# Fitting a nanobody to an acidic and oily surface

How does a binder cover oily side chains when charged ones lie right beside them? Nonpolar groups benefit from being shielded from water, while a carboxylate that loses its water needs a new partner. This site on a pyridoxamine 5'-phosphate oxidase family protein from Nitriliruptor poses both problems across a helix, several strands and their loops.

The target sequence is: MERPPRPGDLVSLDPERCVELLGAAPWVRIGFVADGAPSILPINVLLYDDAIFFRTAPGSKLGTAAASGTVAIEADGGDEDTRVGWSVLARGEASIVTDPDVKEALFALPFEPWALPDENFFWVRIDVASISGRQIVRE

The starting nanobody is: QLQLVESGGGLVQAGGSMRLSCAASGSPNFIYSGWHRQAPGKQRELVAAIIFGFTRYDDSVKGRFTISRDNTKNTVYLQMNSLKVEDTAVYYCARSIYARGGREKYWGQGTQVTVSS

Computed backbone of the complex, before any changes:
């Protein structure tokens, strides 16, 4: 039988809270495999059609990995003064968006990336297979 | 304004089956769809959810309940089999969209499910 959470414990976030935190995050990190090794980069994402979307450049290591393969999305936040923090991890399969109706819908959504967009980019869809999160219990 | 309309509740004998439906007005981009229930004197609890196209279930209903969705009808379903008296509750549909300015969560009015012995 699990005990009630105490201050300082890590507790699981429910799936709805994970989605909320992920969608509100100003930027996230994508984990992928390039040249047989793990890589992590910051990206901006959109949530649409039960999936996570981002833009990337052709020819990059991320762009090559995003053609097909398993990726991870991580977001986190916290308050240094209270030392309360949270993290969310989503895993899924990446694929290139080719449907023009989907591209049109994504273009209509509010999306302001932190980094300047490349002049030549494509959209990637991540079909999420799992999402989980944790937070530190505070007093 | 976006509305969720539940249907399919009622009285059923223990061991029986029932299917709940939750239809949404319009065709919003739902990311989360779920069923919650509230028995008398208890807090509302999650029963089942679809998030990013995959499903999660409360342990008390695994193997007996199935959540599903028909995107062409903008409807989410809860198929309840092998019903028990302890499944008696008001069942609420909850769905969330991702819109400008953040995420919006919507609730239905609730539908009563009563399981008699």

Numbering runs sequentially along each chain, without an antibody scheme. All structures are modeled, and the binding effects estimated from them have not been tested in the lab. Each mutant is built on and compared with the baseline, the best design so far, and every substitution is in the nanobody.

## 1. F54I

Q: In CDR2, F54 lies against target strand residues V128, A129, S130 and I131. What does isoleucine do here?

A: It is predicted to strengthen binding and joins the baseline. I54 keeps all but the I131 contact, and nanobody I31 and F52 gain target V19 and L22, respectively. A compact side chain may let the neighboring loops settle closer.

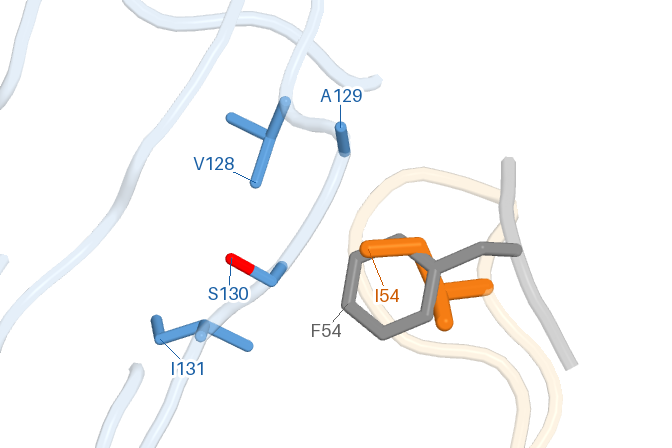
F54I beside target V128 to I131, with the old side chain gray, the new one orange and target residues blue. Only one of the repeated predictions is pictured each time, with dashes for its possible hydrogen bonds; the text counts only contacts that most of the models share.

## 2. F52L

Q: F52, also in CDR2, touches target V19, L22, L47, D50, A51, I52, V128 and I131. How does leucine compare?

A: Predicted binding is about the same, so F52 stays. Leucine gives up target L22, L47 and I131, while the nanobody backbone at 52 and 53 gains hydrogen bonds to target D50. These changes may offset each other.

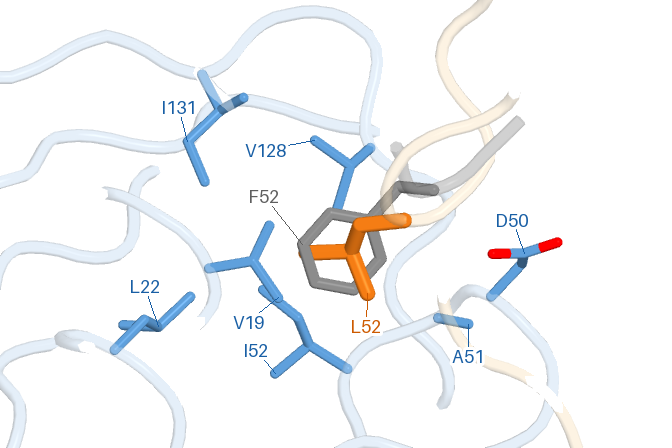
F52L among target V19, L22, D50, I52 and V128.

## 3. R100A

Q: CDR3 residue R100 rests against target E112. What happens when it is trimmed to alanine?

A: Little changes in predicted binding, and the baseline stands. A100 touches target P110 instead, suggesting that the long, charged side chain adds little.

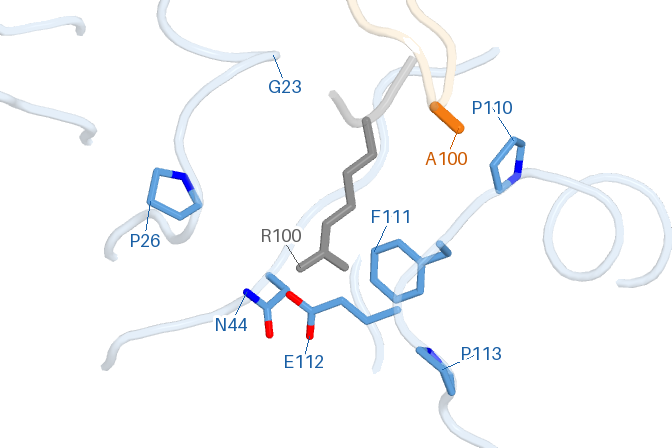
R100A near target P110, F111, E112 and P113.

## 4. K105Y

Q: K105 in CDR3 forms a salt bridge with E16 on the target helix. What if it becomes tyrosine?

A: This is predicted to weaken binding greatly, so K105 remains. The mutant cannot be placed reliably, leaving no new contacts to interpret. Lost charge pairing or the ring's bulk could be responsible.

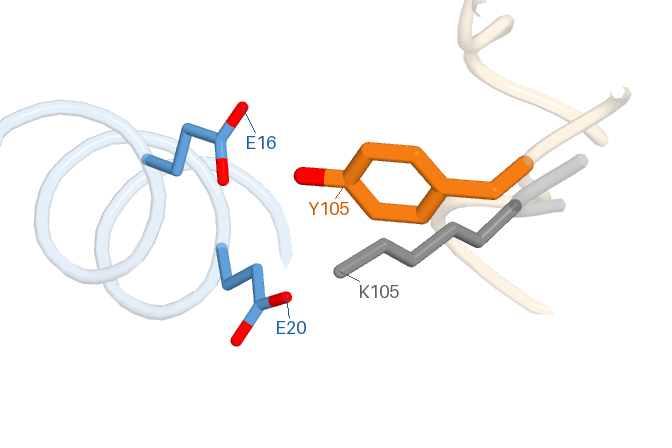
K105Y with target E16 and E20.

## 5. I31V+Y98F

Q: I31 in CDR1 touches target V19, L47, Y48 and D50, while Y98 in CDR3 meets target V19, E20 and L47. What follows from trimming them to valine and phenylalanine?

A: The pair is predicted to weaken binding and is dropped. V31 loses target D50, and F98 trades target E20 for G23. Looser packing is plausible, but this mutant cannot separate the substitutions.

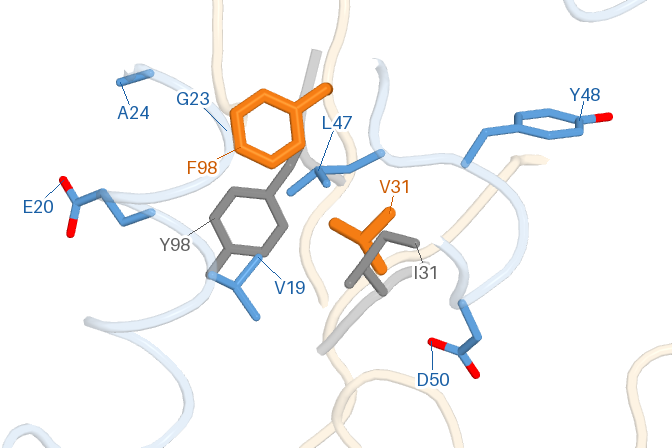
I31V+Y98F around target V19, E20, G23, L47, Y48 and D50.

## 6. I54L+Y98R

Q: I54 covers target V128 to S130, and Y98 contacts target V19, E20 and L47. How do leucine and arginine fare in their places?

A: Binding is predicted to weaken, and neither is kept. L54 loses target V128, while R98 only grazes target G23, L46, L47 and P110. Either loss of close contact could matter.

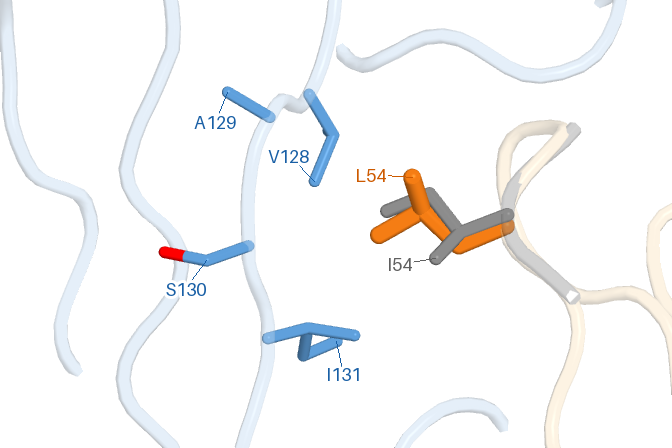
I54L beside target V128, A129, S130 and I131.

## 7. N29G+R103L

Q: N29 in CDR1 touches target Y48 and hydrogen bonds to the backbone of target D49. R103 in CDR3 forms salt bridges with target E16 and E20. What do glycine at 29 and leucine at 103 bring?

A: Together they are predicted to strengthen binding, and both enter the baseline. G29 and nanobody F30 bond backbone to backbone with target D49 and D50, while L103 lies against target V19 and E20. Glycine may help the loops pair, and leucine may suit the helix's nonpolar atoms, but neither can be credited alone.

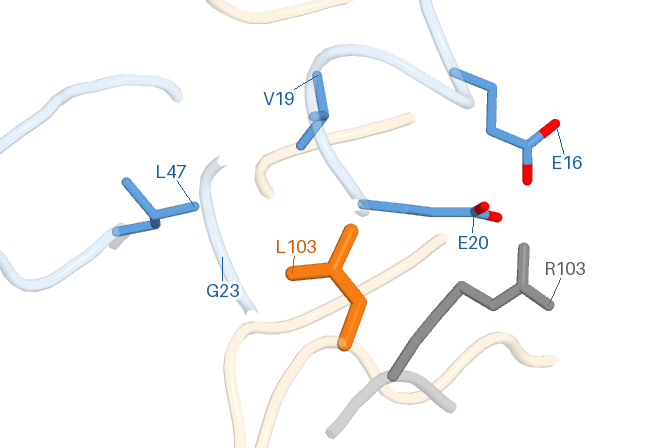
R103L near target E16, V19, E20, G23 and L47.

## 8. F52P

Q: F52 sits among target V19, L22, I52, V128 and their neighbors, and its backbone now bonds to target D50. What does proline do?

A: It is predicted to weaken binding sharply and is discarded. No dependable bound arrangement emerges. Proline restricts the backbone and lacks an amide hydrogen, so it may distort this loop.

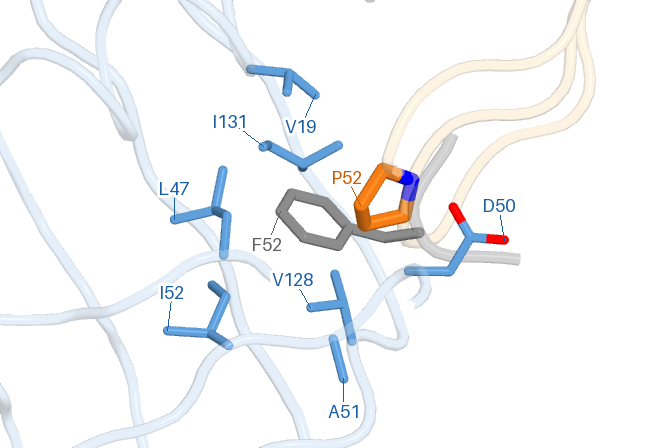
F52P among target V19, L47, D50, I52 and V128.

## 9. I54E

Q: I54 rests on target V128, A129 and S130. How does glutamate behave there?

A: The substitution is predicted to weaken binding, so I54 stays. E54 merely brushes target A129 to I131, and nanobody G53 loses its hydrogen bond to target D50. A carboxylate is probably costly on a largely nonpolar patch near an aspartate.

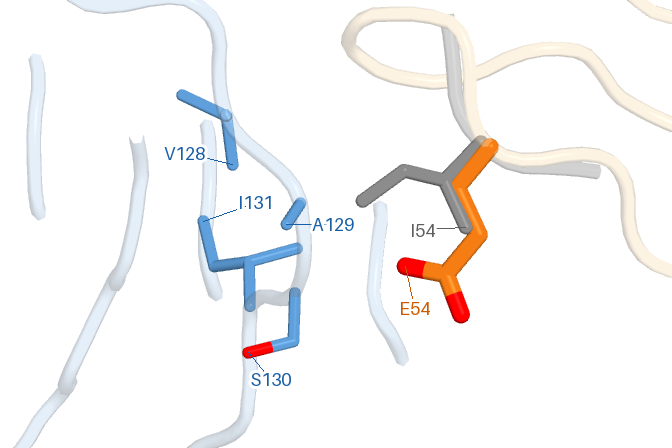
I54E alongside target V128 to I131.

## 10. F52Y

Q: The F52 ring occupies a pocket that includes target V19, L22, L47 and V128. What difference does tyrosine's hydroxyl make?

A: Binding is predicted to weaken greatly, and the baseline holds. Y52 keeps the backbone bond to target D50 but loses V19, L22 and L47. The oily pocket likely accommodates an added polar group poorly.

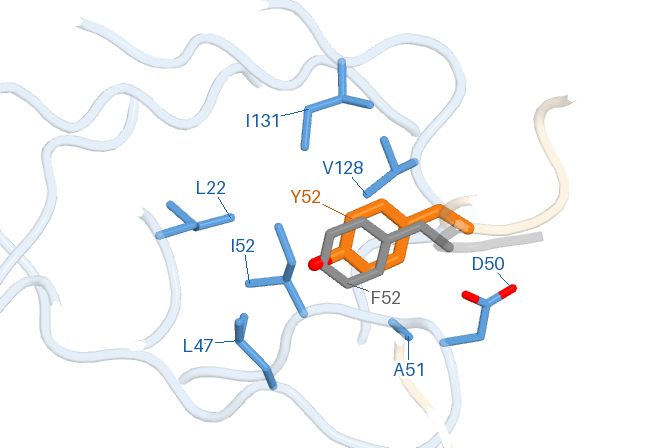
F52Y with target L22, L47, D50, I52 and I131.

## 11. Y98K

Q: Y98 now contacts target G23, L46 and L47. What if lysine replaces it?

A: Predicted binding holds roughly level, and Y98 is retained. K98 still touches target G23 and L47 and hydrogen bonds to the G23 backbone, which may make up for the missing ring.

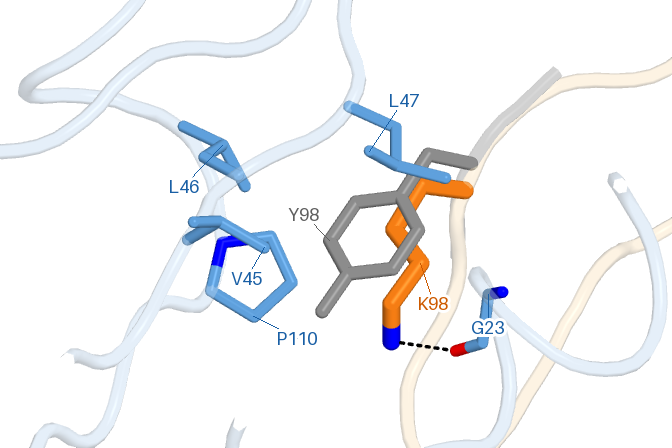
Y98K near target G23, L46, L47 and P110.

## 12. R100G

Q: In this baseline, R100 touches target P110 and forms a salt bridge with target E112. What happens with glycine?

A: No clear change in binding is predicted, so the baseline stays. G100 only skims target P110, while nanobody G102 gains a backbone hydrogen bond with target G23. As with alanine, the arginine appears dispensable.

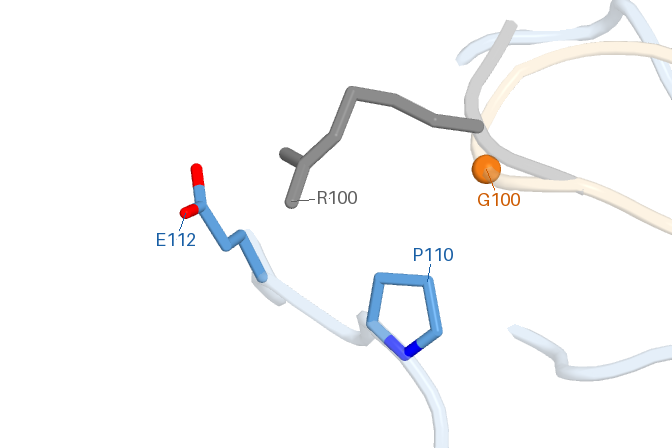
R100G beside target P110 and E112.

## 13. F52L

Q: F52 still contacts the target pocket around V19, L22, I52 and V128. How does leucine compare now that N29G+R103L is present?

A: This time it is predicted to strengthen binding, and L52 joins the baseline. It keeps target V19, D50, A51, I52 and V128. Nanobody I54 reaches target I131, framework R69 gains a salt bridge to target D49, and Y98 bonds to the target G23 backbone. The smaller residue may allow a closer fit in this altered setting, so a once neutral substitution can deserve another look.

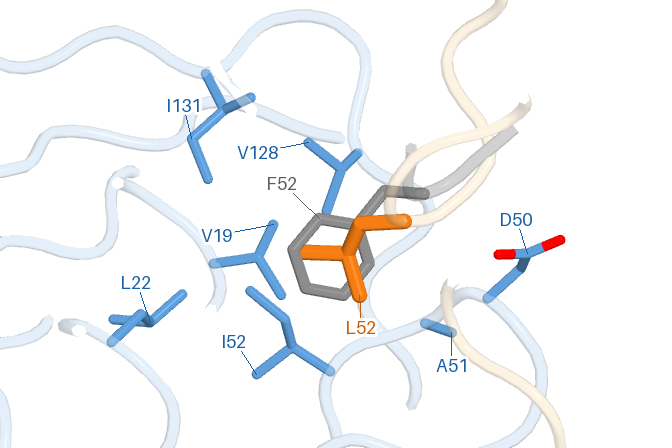
F52L among target V19, D50, A51, I52 and V128.

## 14. L52Y+I54L

Q: L52 touches target V19, D50 to I52 and V128, while I54 spans target V128 to I131. What do tyrosine at 52 and leucine at 54 do together?

A: They are predicted to weaken binding severely and are dropped. Y52 adds target L22, L47 and I131, but L54 loses target I131 and nanobody R69 loses its bridge to target D49. The F52Y result casts suspicion on the hydroxyl, though leucine may contribute. Wider contact need not mean a better fit.

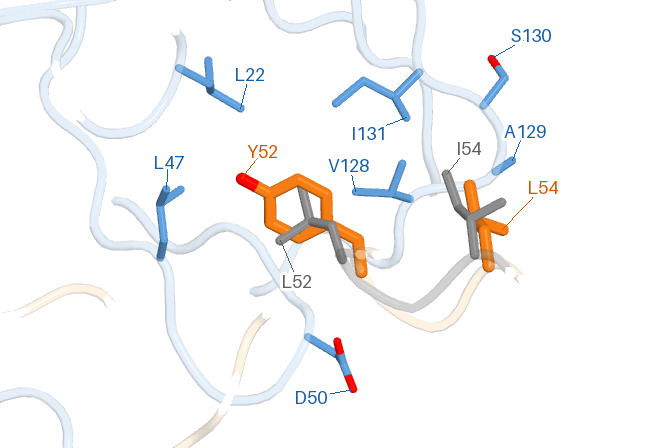
L52Y+I54L with target L22, L47, D50 and V128 to I131.

## 15. Y98F

Q: Y98 touches target G23 and L47 and hydrogen bonds to the G23 backbone. What does removing its hydroxyl do?

A: Predicted binding scarcely moves, and Y98 stays. F98 lacks the bond but contacts target E20, G23, A24 and L47. This hints that I31V was the liability in mutant 5, although that baseline was different.

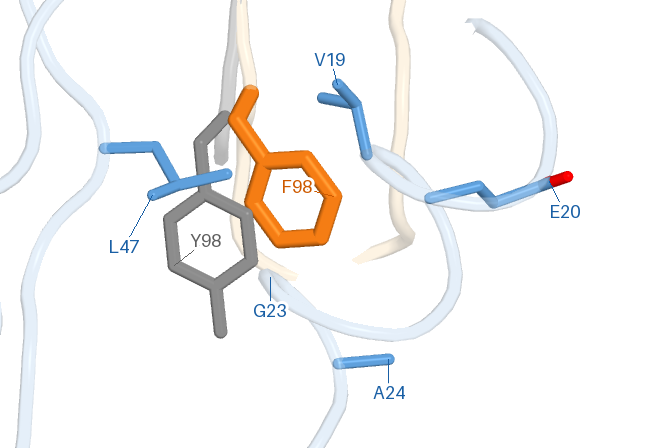
Y98F near target E20, G23, A24 and L47.

## 16. R56I

Q: R56 in CDR2 leans on target P15. How does isoleucine fare?

A: The mutant is predicted to bind about as well, leaving the baseline unchanged. I56 makes no consistent target contact, so the touch on P15 probably contributes little.

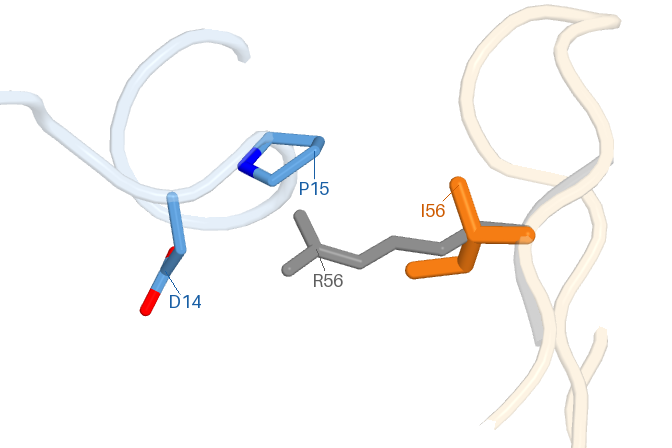
R56I beside target D14 and P15.

## 17. Y32E

Q: Y32 in CDR1 lies against target E16. What happens when it becomes glutamate?

A: Binding is predicted to stay similar, and Y32 remains. E32 has only faint contact with target E16, V19 and D50, while nanobody R56 gains a salt bridge to E16. That pairing may offset the lost packing and any repulsion.

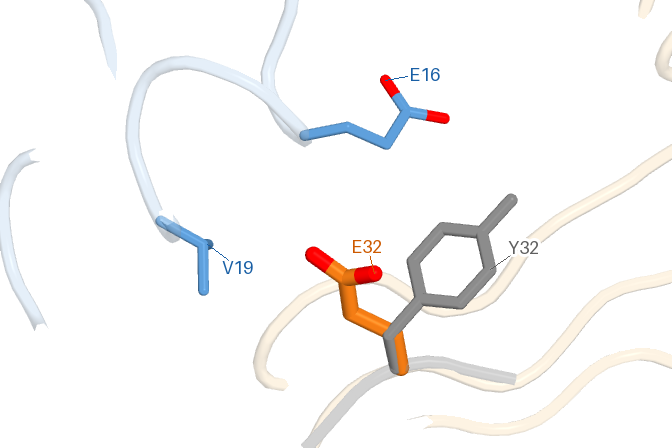
Y32E with target E16 and V19.

## 18. I51V+L52V

Q: I51 in CDR2 touches target P15 and E16, and L52 contacts target V19, D50 to I52 and V128. What if both become valine?

A: The pair leaves predicted binding essentially unchanged and is not adopted. V51 touches target P15 and V19. V52 trades target I52 for I131 and keeps its backbone bond to D50. Small nonpolar residues seem able to repack here.

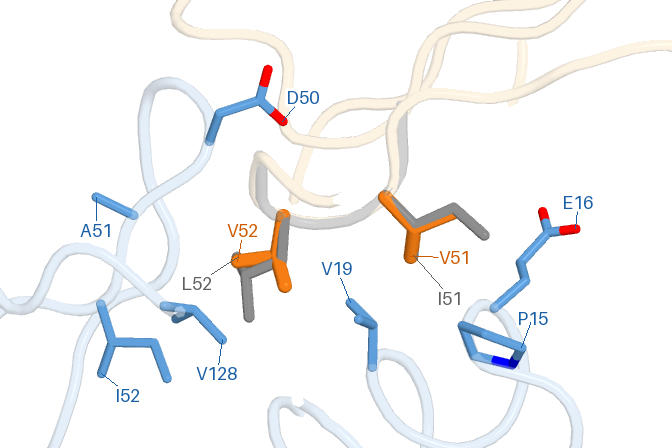
I51V+L52V among target P15, E16, V19, D50, I52 and V128.

## What this target wants

The best design is mutant 13, carrying N29G+F52L+F54I+R103L. Its interface is modeled with confidence, and it is predicted to bind far more strongly than the start.

Its sequence is: QLQLVESGGGLVQAGGSMRLSCAASGSPGFIYSGWHRQAPGKQRELVAAIILGITRYDDSVKGRFTISRDNTKNTVYLQMNSLKVEDTAVYYCARSIYARGGLEKYWGQGTQVTVSS

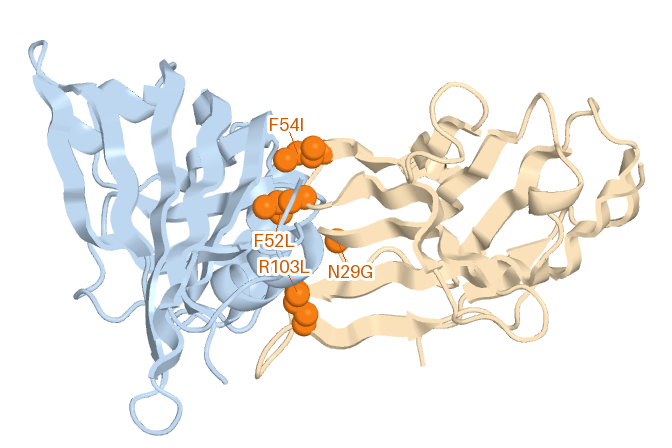
The final complex, with the target pale blue, the nanobody pale orange and side chains that differ from the start as orange spheres.

The predictions favor compact nonpolar side chains in CDR2: leucine at 52, between the target's helix and strands, and isoleucine at 54, along target V128 to I131. The target's acidic D49 and D50 are met by framework R69 and by backbone hydrogen bonds from nanobody positions 29, 30, 52 and 53. Glycine at 29 and leucine at 103 are favored as a pair.

The models also favor keeping nanobody K105, though only tyrosine is tried against it, and more tentatively I31. Positions 32, 56, 98 and 100 tolerate the single substitutions tried. They argue against proline or tyrosine at 52, glutamate at 54 and tyrosine at 105. Overall, the predicted preference is for modestly sized oily side chains at the center, with a backbone free to pair with the acidic loop.